# A minibinder against a probable redox protein from Bacillota

The target is a C_GCAxxG_C_C family probable redox protein from Bacillota: MDELLLRSHELRDDPEVHYNCAQGVFIPFAEKKGLTKQQAFDIAQNFGGGMRAGMTCGAITGGLMALGLYGVGEPKDAVAFIQKISSLHGGRTQCRDLLAAEVTSKEQKKPHCDGMVYEAVEVVEEMLRERGIEI

The starting binder has 73 residues: HIPSKEELYEIASEMEKEVRKAFKVKPSPALNDFIDDLEDIYSEIVRASGEELEEVLEELEEIKEAFVKWLNQ

The predicted pose of the binder on its target:
Amino acid sequence: MDELLLRSHELRDDPEVHYNCAQGVFIPFAEKKGLTKQQAFDIAQNFGGGMRAGMTCGAITGGLMALGLYGVGEPKDAVAFIQKISSLHGGRTQCRDLLAAEVTSKEQKKPHCDGMVYEAVEVVEEMLRERGIEI
Amino acid sequence: HIPSKEELYEIASEMEKEVRKAFKVKPSPALNDFIDDLEDIYSEIVRASGEELEEVLEELEEIKEAFVKWLNQ
């Protein structure tokens, strides 16, 4: 397990602080870029739970924030990231749609969201590597 | 009485504050389930209208009861 993925697991499994899905994706990348954990926490806090409204999945918005932070901000790159994630999930991007399709009990929500977070971390890493960007 | 969205947001946000305080007093991964429940509530409030708002209030009351019970174990 690479360093950023391990960091994301540490955040999502933290017994003393709840990090939402956007934070779970964004914080590892932000810290490597020199932001403090608190700065990254605050930047991403409103994007969890589909921007607090069941809209775009926090793992997707967190990934977009990470890409932007590292200079990957062309429209085609943002769309490519979204499509890499959504193609694995029946074209779904909305938190409420993903939950309705993939979660059958309350106990399965966190494992589902953790999966989205770790998937997003890996896809961001892949896209940065493809573009010769060091993390 | 059918609650307003504002009333539901106030109830949910106050409960979230209490859950987050509980992480410090009785740290447990199980507390994430309550945060997850509240995330669902926020999404439901966005979509709810009319008597659906009363159903959201009932769900909030169930979450609160479960949280209080968990905290007192």

The site combines two loop regions of the target, one around Pro15 to His18 and the other around Gly49 to Ala53, with the basic helical residues Arg96, Lys106, Lys109 and Lys110. The binder's first helix and the loop after it meet the target's His18 loop. Its second helix runs across the site, presenting acidic side chains to the target's lysines.

Every effect described here, like every structure, comes from a computed prediction of the interface rather than from measurement.

## Trial 1: Pro27Met and Asn32Glu

The binder's loop residue Pro27 grazes the target's Pro15 and Glu16. Asn32, in helix 2, hydrogen-bonds to the target's His18 and rests against its Lys110.

Predicted affinity is much lower with these mutations, and the starting design remains the current lead. The mutant cannot be placed reliably on the target, so there are no new contacts to read. Loosening the loop or putting a charge beside the target's His18 could be responsible.

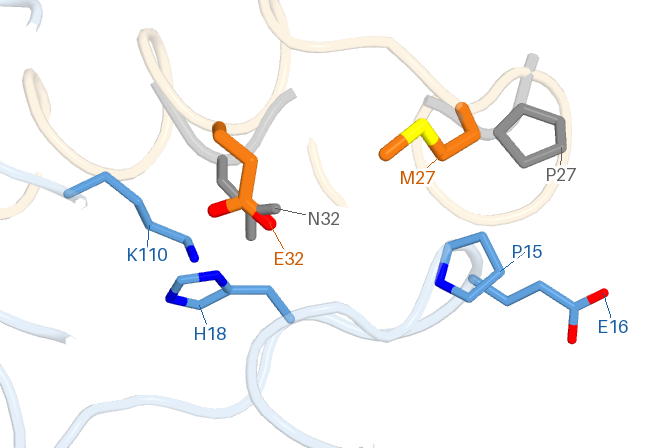
Asn32Glu and Pro27Met, with old side chains in gray, new ones in orange, and the target's Pro15, Glu16, His18 and Lys110 in blue. These views use one predicted model apiece and draw its polar contacts as dashes; the description keeps to bonds found in a majority of the models.

## Trial 2: Ser28Ala and Asn32Lys

Binder Ser28 shares a main-chain hydrogen bond with the target's Pro15, while Asn32 contacts the target's His18 and Lys110.

This pair is computed to be strongly unfavorable and is dropped. Again no trustworthy binding geometry emerges. Alanine could in principle keep a main-chain bond, so I suspect that position 32 takes poorly to a charge of either sign, although neither charge is tested alone.

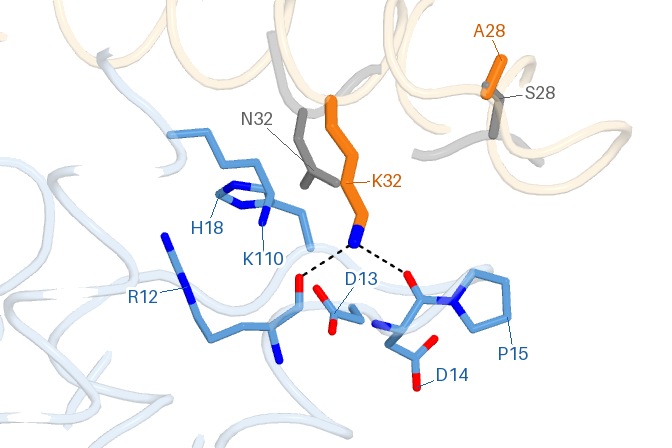
Asn32Lys and Ser28Ala with the target's Arg12 to Pro15, His18 and Lys110.

## Trial 3: Asn32His and Arg47His

Histidine replaces both binder Asn32, the partner of the target's His18 and Lys110, and binder Arg47, whose positive charge lies close to the target's Arg96.

The mutant is predicted to bind more tightly and becomes the current lead. His32 keeps the asparagine's contacts, and it also packs against the target's His18 and hydrogen-bonds to the backbone of its Asp14. His47 lies against the target's Arg96, hydrogen-bonding to it and to the Ala53 backbone. A mostly neutral imidazole plausibly adds polar contacts at one position and relieves repulsion at the other, but their shares cannot be separated.

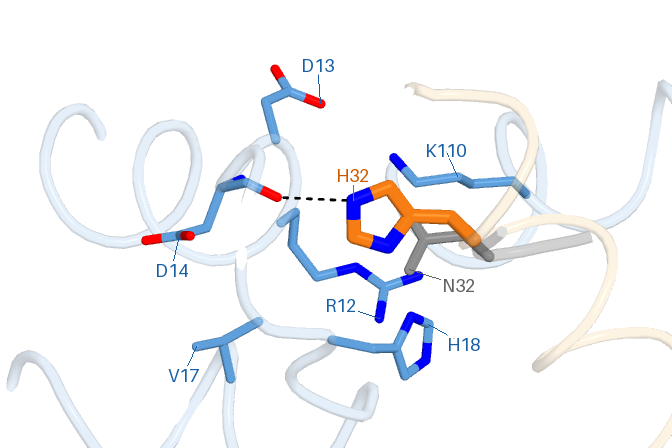
Asn32His with target residues including Asp14, His18 and Lys110.

## Trial 4: Phe23Asn and Glu39Ser

Phe23, in the binder's first helix, covers the target's Pro15 through His18. Binder Glu39 forms a salt bridge with the target's Lys109 and sits against its Gly49, hydrogen-bonding to the backbone there.

Predicted affinity is essentially unchanged, so the current lead stays. Asn23 hydrogen-bonds to the target's backbone at Pro15 and Glu16, while Ser39 hardly reaches its Gly49. Binder Pro27 and His32 gain contacts with the target's Glu16 and Pro15, respectively, but His32 loses its bond to the target's His18, and some packing against the lysines goes. The gains and losses may simply cancel.

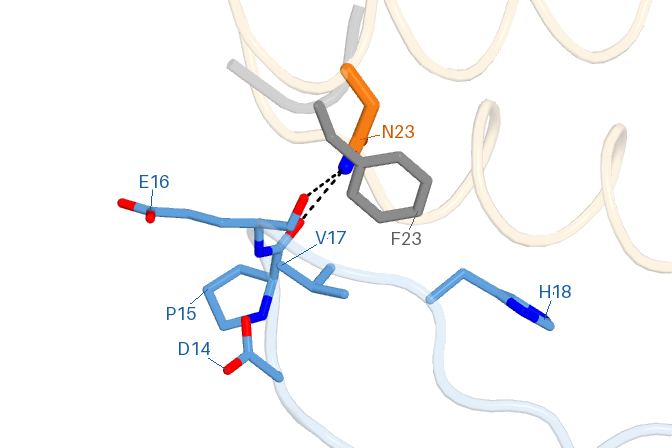
Phe23Asn with the target's Asp14 through His18.

## Trial 5: Ile35His and His47Tyr

Binder Ile35 leans on the target's His18, and His47 hydrogen-bonds to the target's Arg96 and Ala53 backbone.

The result is predicted to bind far more weakly and is not kept. His35 still touches the target's His18 and Tyr47 still lies against its Arg96, but the hydrogen bonds from position 47 are gone. Tyrosine probably holds its polar group too far out to replace the imidazole. A polar ring at position 35 may cost something too.

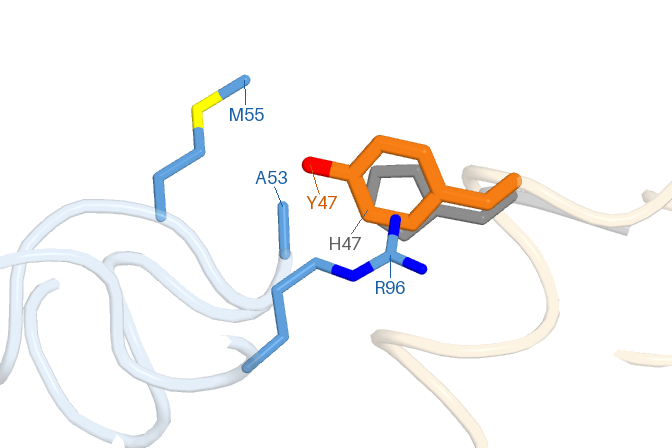
His47Tyr with the target's Ala53, Met55 and Arg96.

## Trial 6: His32Asn and Asp37Lys

Binder His32, which contacts the target's Asp14, His18 and Lys110, returns to asparagine. Asp37, which rests against the target's Lys106, has its charge reversed.

Predicted affinity is far lower, leaving the current lead in place. Asn32 hydrogen-bonds to the target's His18 and Arg12 backbone but lacks the ring's packing against that histidine, and Lys37 finds no lasting partner. The binder gains contacts around its loop, while its Phe23 and Glu39 lose some packing. Losing the imidazole and bringing a positive charge toward the target's lysines are both plausible costs.

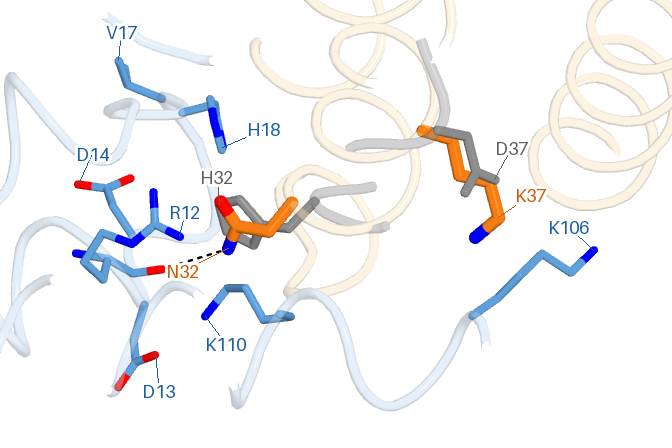
His32Asn and Asp37Lys with target residues including Arg12, Asp14, His18 and Lys106.

## Trial 7: Phe23Leu and Asp33Glu

Binder Phe23 spans the target's Pro15 to His18, whereas Asp33 only brushes the target's Lys110.

Together the mutations are computed to be favorable, and both enter the current lead. Leu23 covers just the target's Glu16 and Val17, and Glu33 makes no persistent contact. Elsewhere, binder Pro27 settles against the target's Glu16, and Asp36 gains a hydrogen bond to the target's His18. Binder His32 leaves the target's Lys110 and adds a bond to its Pro15 backbone. The smaller leucine may let the surrounding residues seat better, though a contribution from Glu33 cannot be excluded.

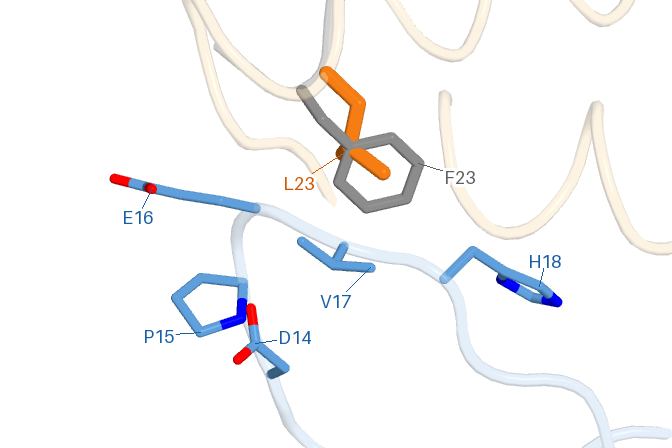
Phe23Leu with the target's Asp14 through His18.

## Trial 8: His32Asn and His47Arg

Both binder positions revert to their starting residues. His32 currently bonds to the target's His18 and the backbone of its Asp14 and Pro15, and His47 to the target's Ala53 and Arg96.

The revertant has lower predicted affinity, so the histidines stay. Asn32 retains only packing against the target's His18, and Arg47 again brings like charge up to its Arg96. Binder Pro27 also comes away from the target's Glu16. This supports the idea that the histidine pair helps through hydrogen bonding and reduced repulsion.

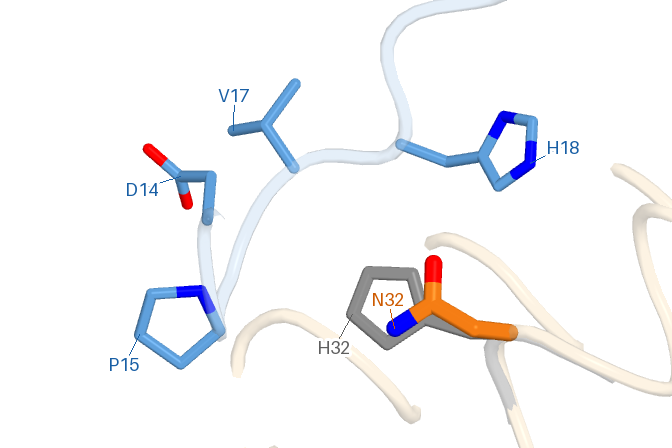
His32Asn with the target's Asp14, Pro15, Val17 and His18.

## Trial 9: Leu23Asn and His32Trp

Binder Leu23 lies over the target's Glu16 and Val17, and His32 hydrogen-bonds into the same target loop.

This combination is computed to be highly unfavorable and is discarded. Asn23 bonds to the target's Glu16 backbone. Trp32 presses against the target's Val17 and His18 without any of the histidine's hydrogen bonds, and binder Arg20 loses its bond to the target's His18 backbone. Since Asn23 is tolerated in trial 4, the bulky indole is the likelier cause, though the backgrounds differ.

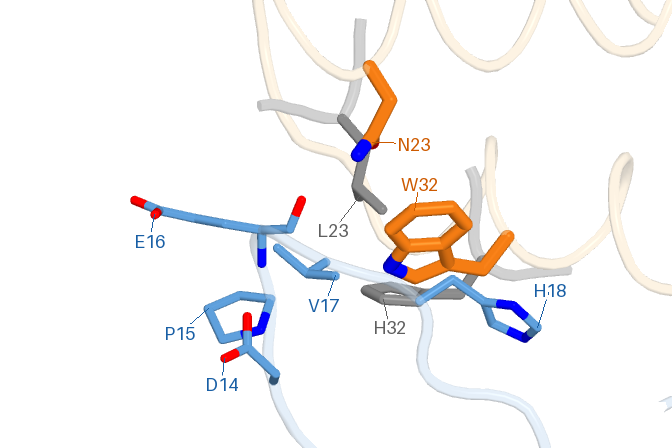
His32Trp and Leu23Asn with the target's Asp14 through His18.

## Trial 10: Glu6Asp and Lys64His

Neither Glu6, in the binder's first helix, nor Lys64, in its third, is in regular contact with the target.

The computed effect is about neutral, and the current lead is retained. The new side chains also stay out of the interface, which presumably explains the indifference.

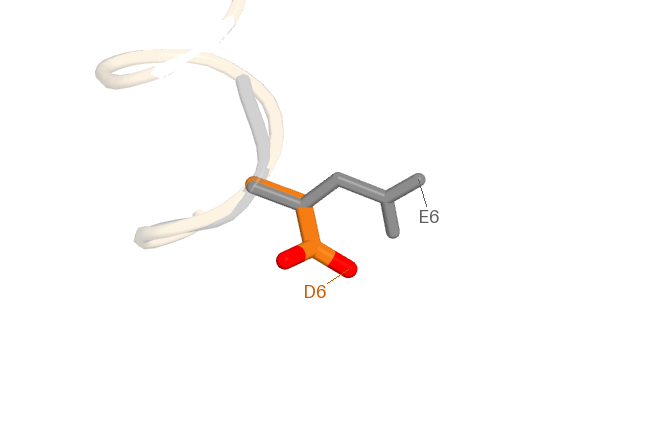
Glu6Asp, with no target residue near enough to draw.

## Trial 11: Ala30Glu and Leu31Pro

Ala30 and Leu31 sit at the beginning of the binder's second helix, with no stable partner on the target.

Predicted affinity stays about where it was, and neither mutation is carried forward. The new residues do not engage the target, although binder His32 loses its bond to the target's Pro15 backbone. Proline is probably tolerated because the first turn of a helix does not need its backbone amides as helical donors.

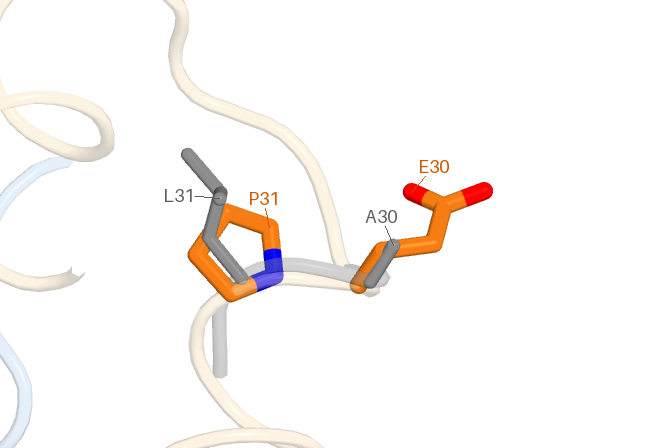
Ala30Glu and Leu31Pro, with no target residue within drawing range.

## Trial 12: Ser28Arg and Ile35Val

Binder Ser28 now only skims the target's Pro15, while Ile35 rests on the target's His18.

The variant is predicted to bind more weakly and is set aside. Arg28 makes no consistent contact, and Val35 still touches the target's His18, so the contacts do not clearly explain the loss. The shorter valine may fit less snugly, or arginine may disturb the binder's loop.

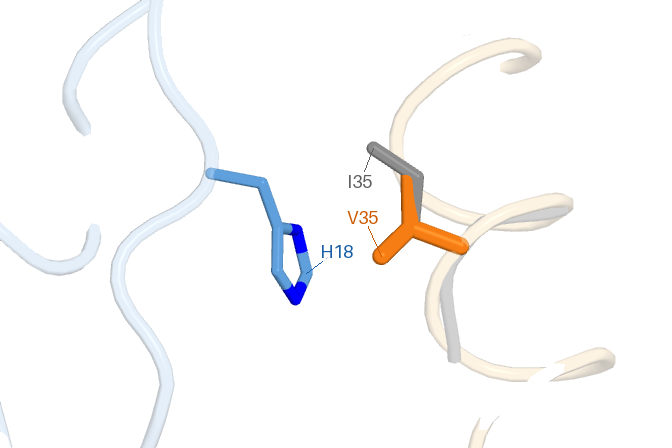
Ile35Val with the target's His18.

## Trial 13: Val25Ala and Val46Trp

Binder Val25, in helix 1, has no lasting contact with the target. Val46, late in helix 2, sits against the target's Ala53.

Predicted affinity is higher, and this design takes over as the current lead. Ala25 remains outside the interface, while Trp46 keeps the contact with the target's Ala53 and extends to its Met55. An indole pairs well with a methionine side chain, so added nonpolar packing is the likely explanation, although the tryptophan is not tested alone.

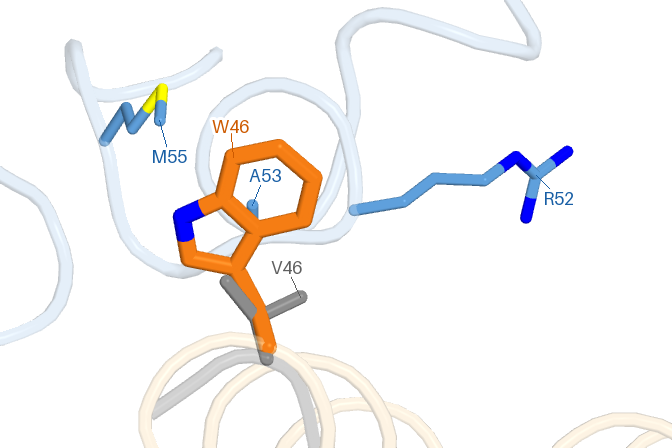
Val46Trp with the target's Arg52, Ala53 and Met55.

## Trial 14: Arg20Glu and Glu39Tyr

Binder Arg20 hydrogen-bonds to the backbone of the target's His18. Glu39 links the target's Gly49 backbone and Lys109 side chain.

The pair is computed to be unfavorable, so the current lead stands. Glu20 loses touch with the target, as might be expected when a carboxylate replaces a hydrogen-bond donor. Tyr39 bonds to the target's Asn20 and lies along its Gly48 and Gly49, but gives up the salt bridge, and binder Ser43 leaves the target's Ala53. Because Ser39 is tolerated in trial 4, losing Arg20 or accommodating the tyrosine may matter more than the salt bridge.

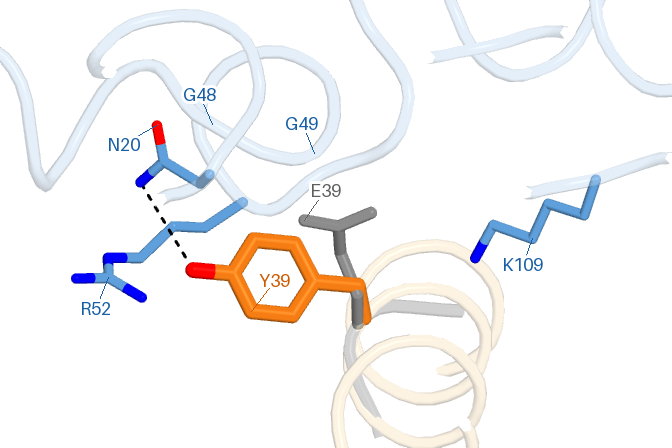
Glu39Tyr with the target's Asn20, Gly48, Gly49, Arg52 and Lys109.

## Trial 15: Ile35Phe and Trp46Ile

Binder Ile35 contacts the target's His18, and Trp46 covers the target's Ala53 and Met55.

This design is predicted to bind much more weakly and goes no further. Ile46 reaches the target's Ala53 but not its Met55. Phe35 still meets the target's His18, yet binder Arg20 and Asp36 both lose their hydrogen bonds to that residue. The phenyl ring may crowd this polar network, compounding the loss of packing at position 46.

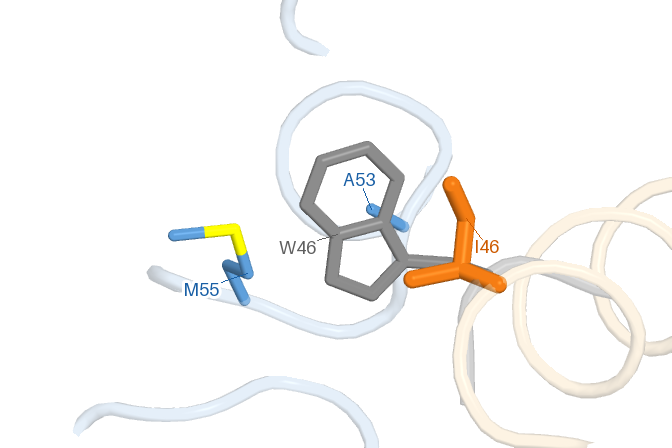
Trp46Ile with the target's Ala53 and Met55.

## Trial 16: Ile35Met and Asp37Thr

Binder Ile35 lies against the target's His18, and Asp37 now forms a salt bridge with the target's Lys106.

There is no appreciable change in predicted affinity, and the current lead is kept. Met35 preserves the packing, while Thr37 has no regular partner. A flexible nonpolar chain seems able to stand in for isoleucine, and the salt bridge looks dispensable, unless the two effects offset each other.

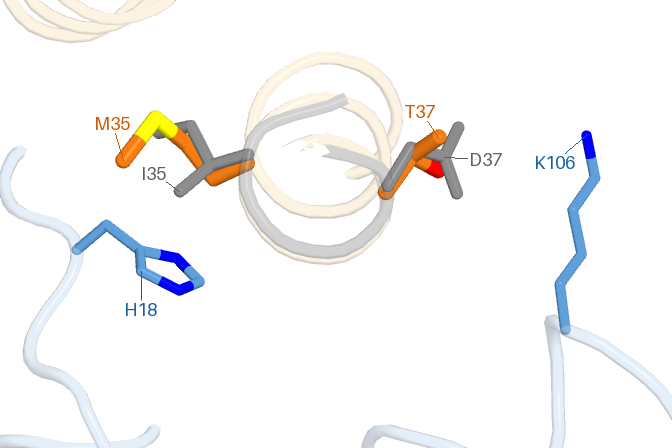
Ile35Met and Asp37Thr with the target's His18 and Lys106.

## The final design

The best design is the one from trial 13: HIPSKEELYEIASEMEKEVRKALKAKPSPALHEFIDDLEDIYSEIWHASGEELEEVLEELEEIKEAFVKWLNQ

It carries Phe23Leu, Val25Ala, Asn32His, Asp33Glu, Val46Trp and Arg47His. Its predicted affinity is much higher than that of the starting design, and its interface is modelled with confidence.

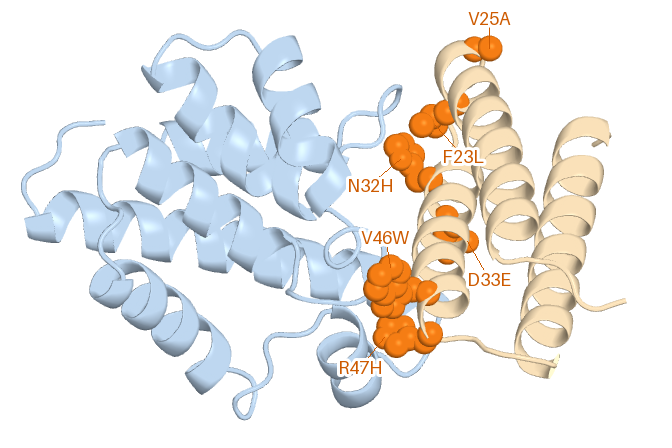
The final complex, with the target in pale blue, the binder in pale orange, and side chains that differ from the start as orange spheres.

## What this target wants from a binder

Because the mutations come in pairs, preferences at single positions are inferences. Around the target's His18 loop, the predictions favor hydrogen bonding supported by moderately sized nonpolar side chains. Binder His32 bonds to the target's His18 and to the backbone of its Asp14 and Pro15, while binder Arg20 and Asp36 also bond to that target histidine. Leucine at binder position 23 and isoleucine or methionine at 35 supply the packing.

Toward the far end of helix 2, the predictions favor tryptophan at 46, large enough to reach the target's Met55, and histidine at 47 beside the target's Arg96. In between, binder Asp36, Glu39 and Asp40 meet the target's Lys109, and Asp37 meets its Lys106, although designs with a small neutral residue at 37 or 39 fare about as well.

The predictions disfavor designs with glutamate, lysine or tryptophan at binder position 32, a ring or the shorter valine at 35, glutamate at 20, lysine at 37, a smaller aliphatic residue at 46, or arginine or tyrosine at 47.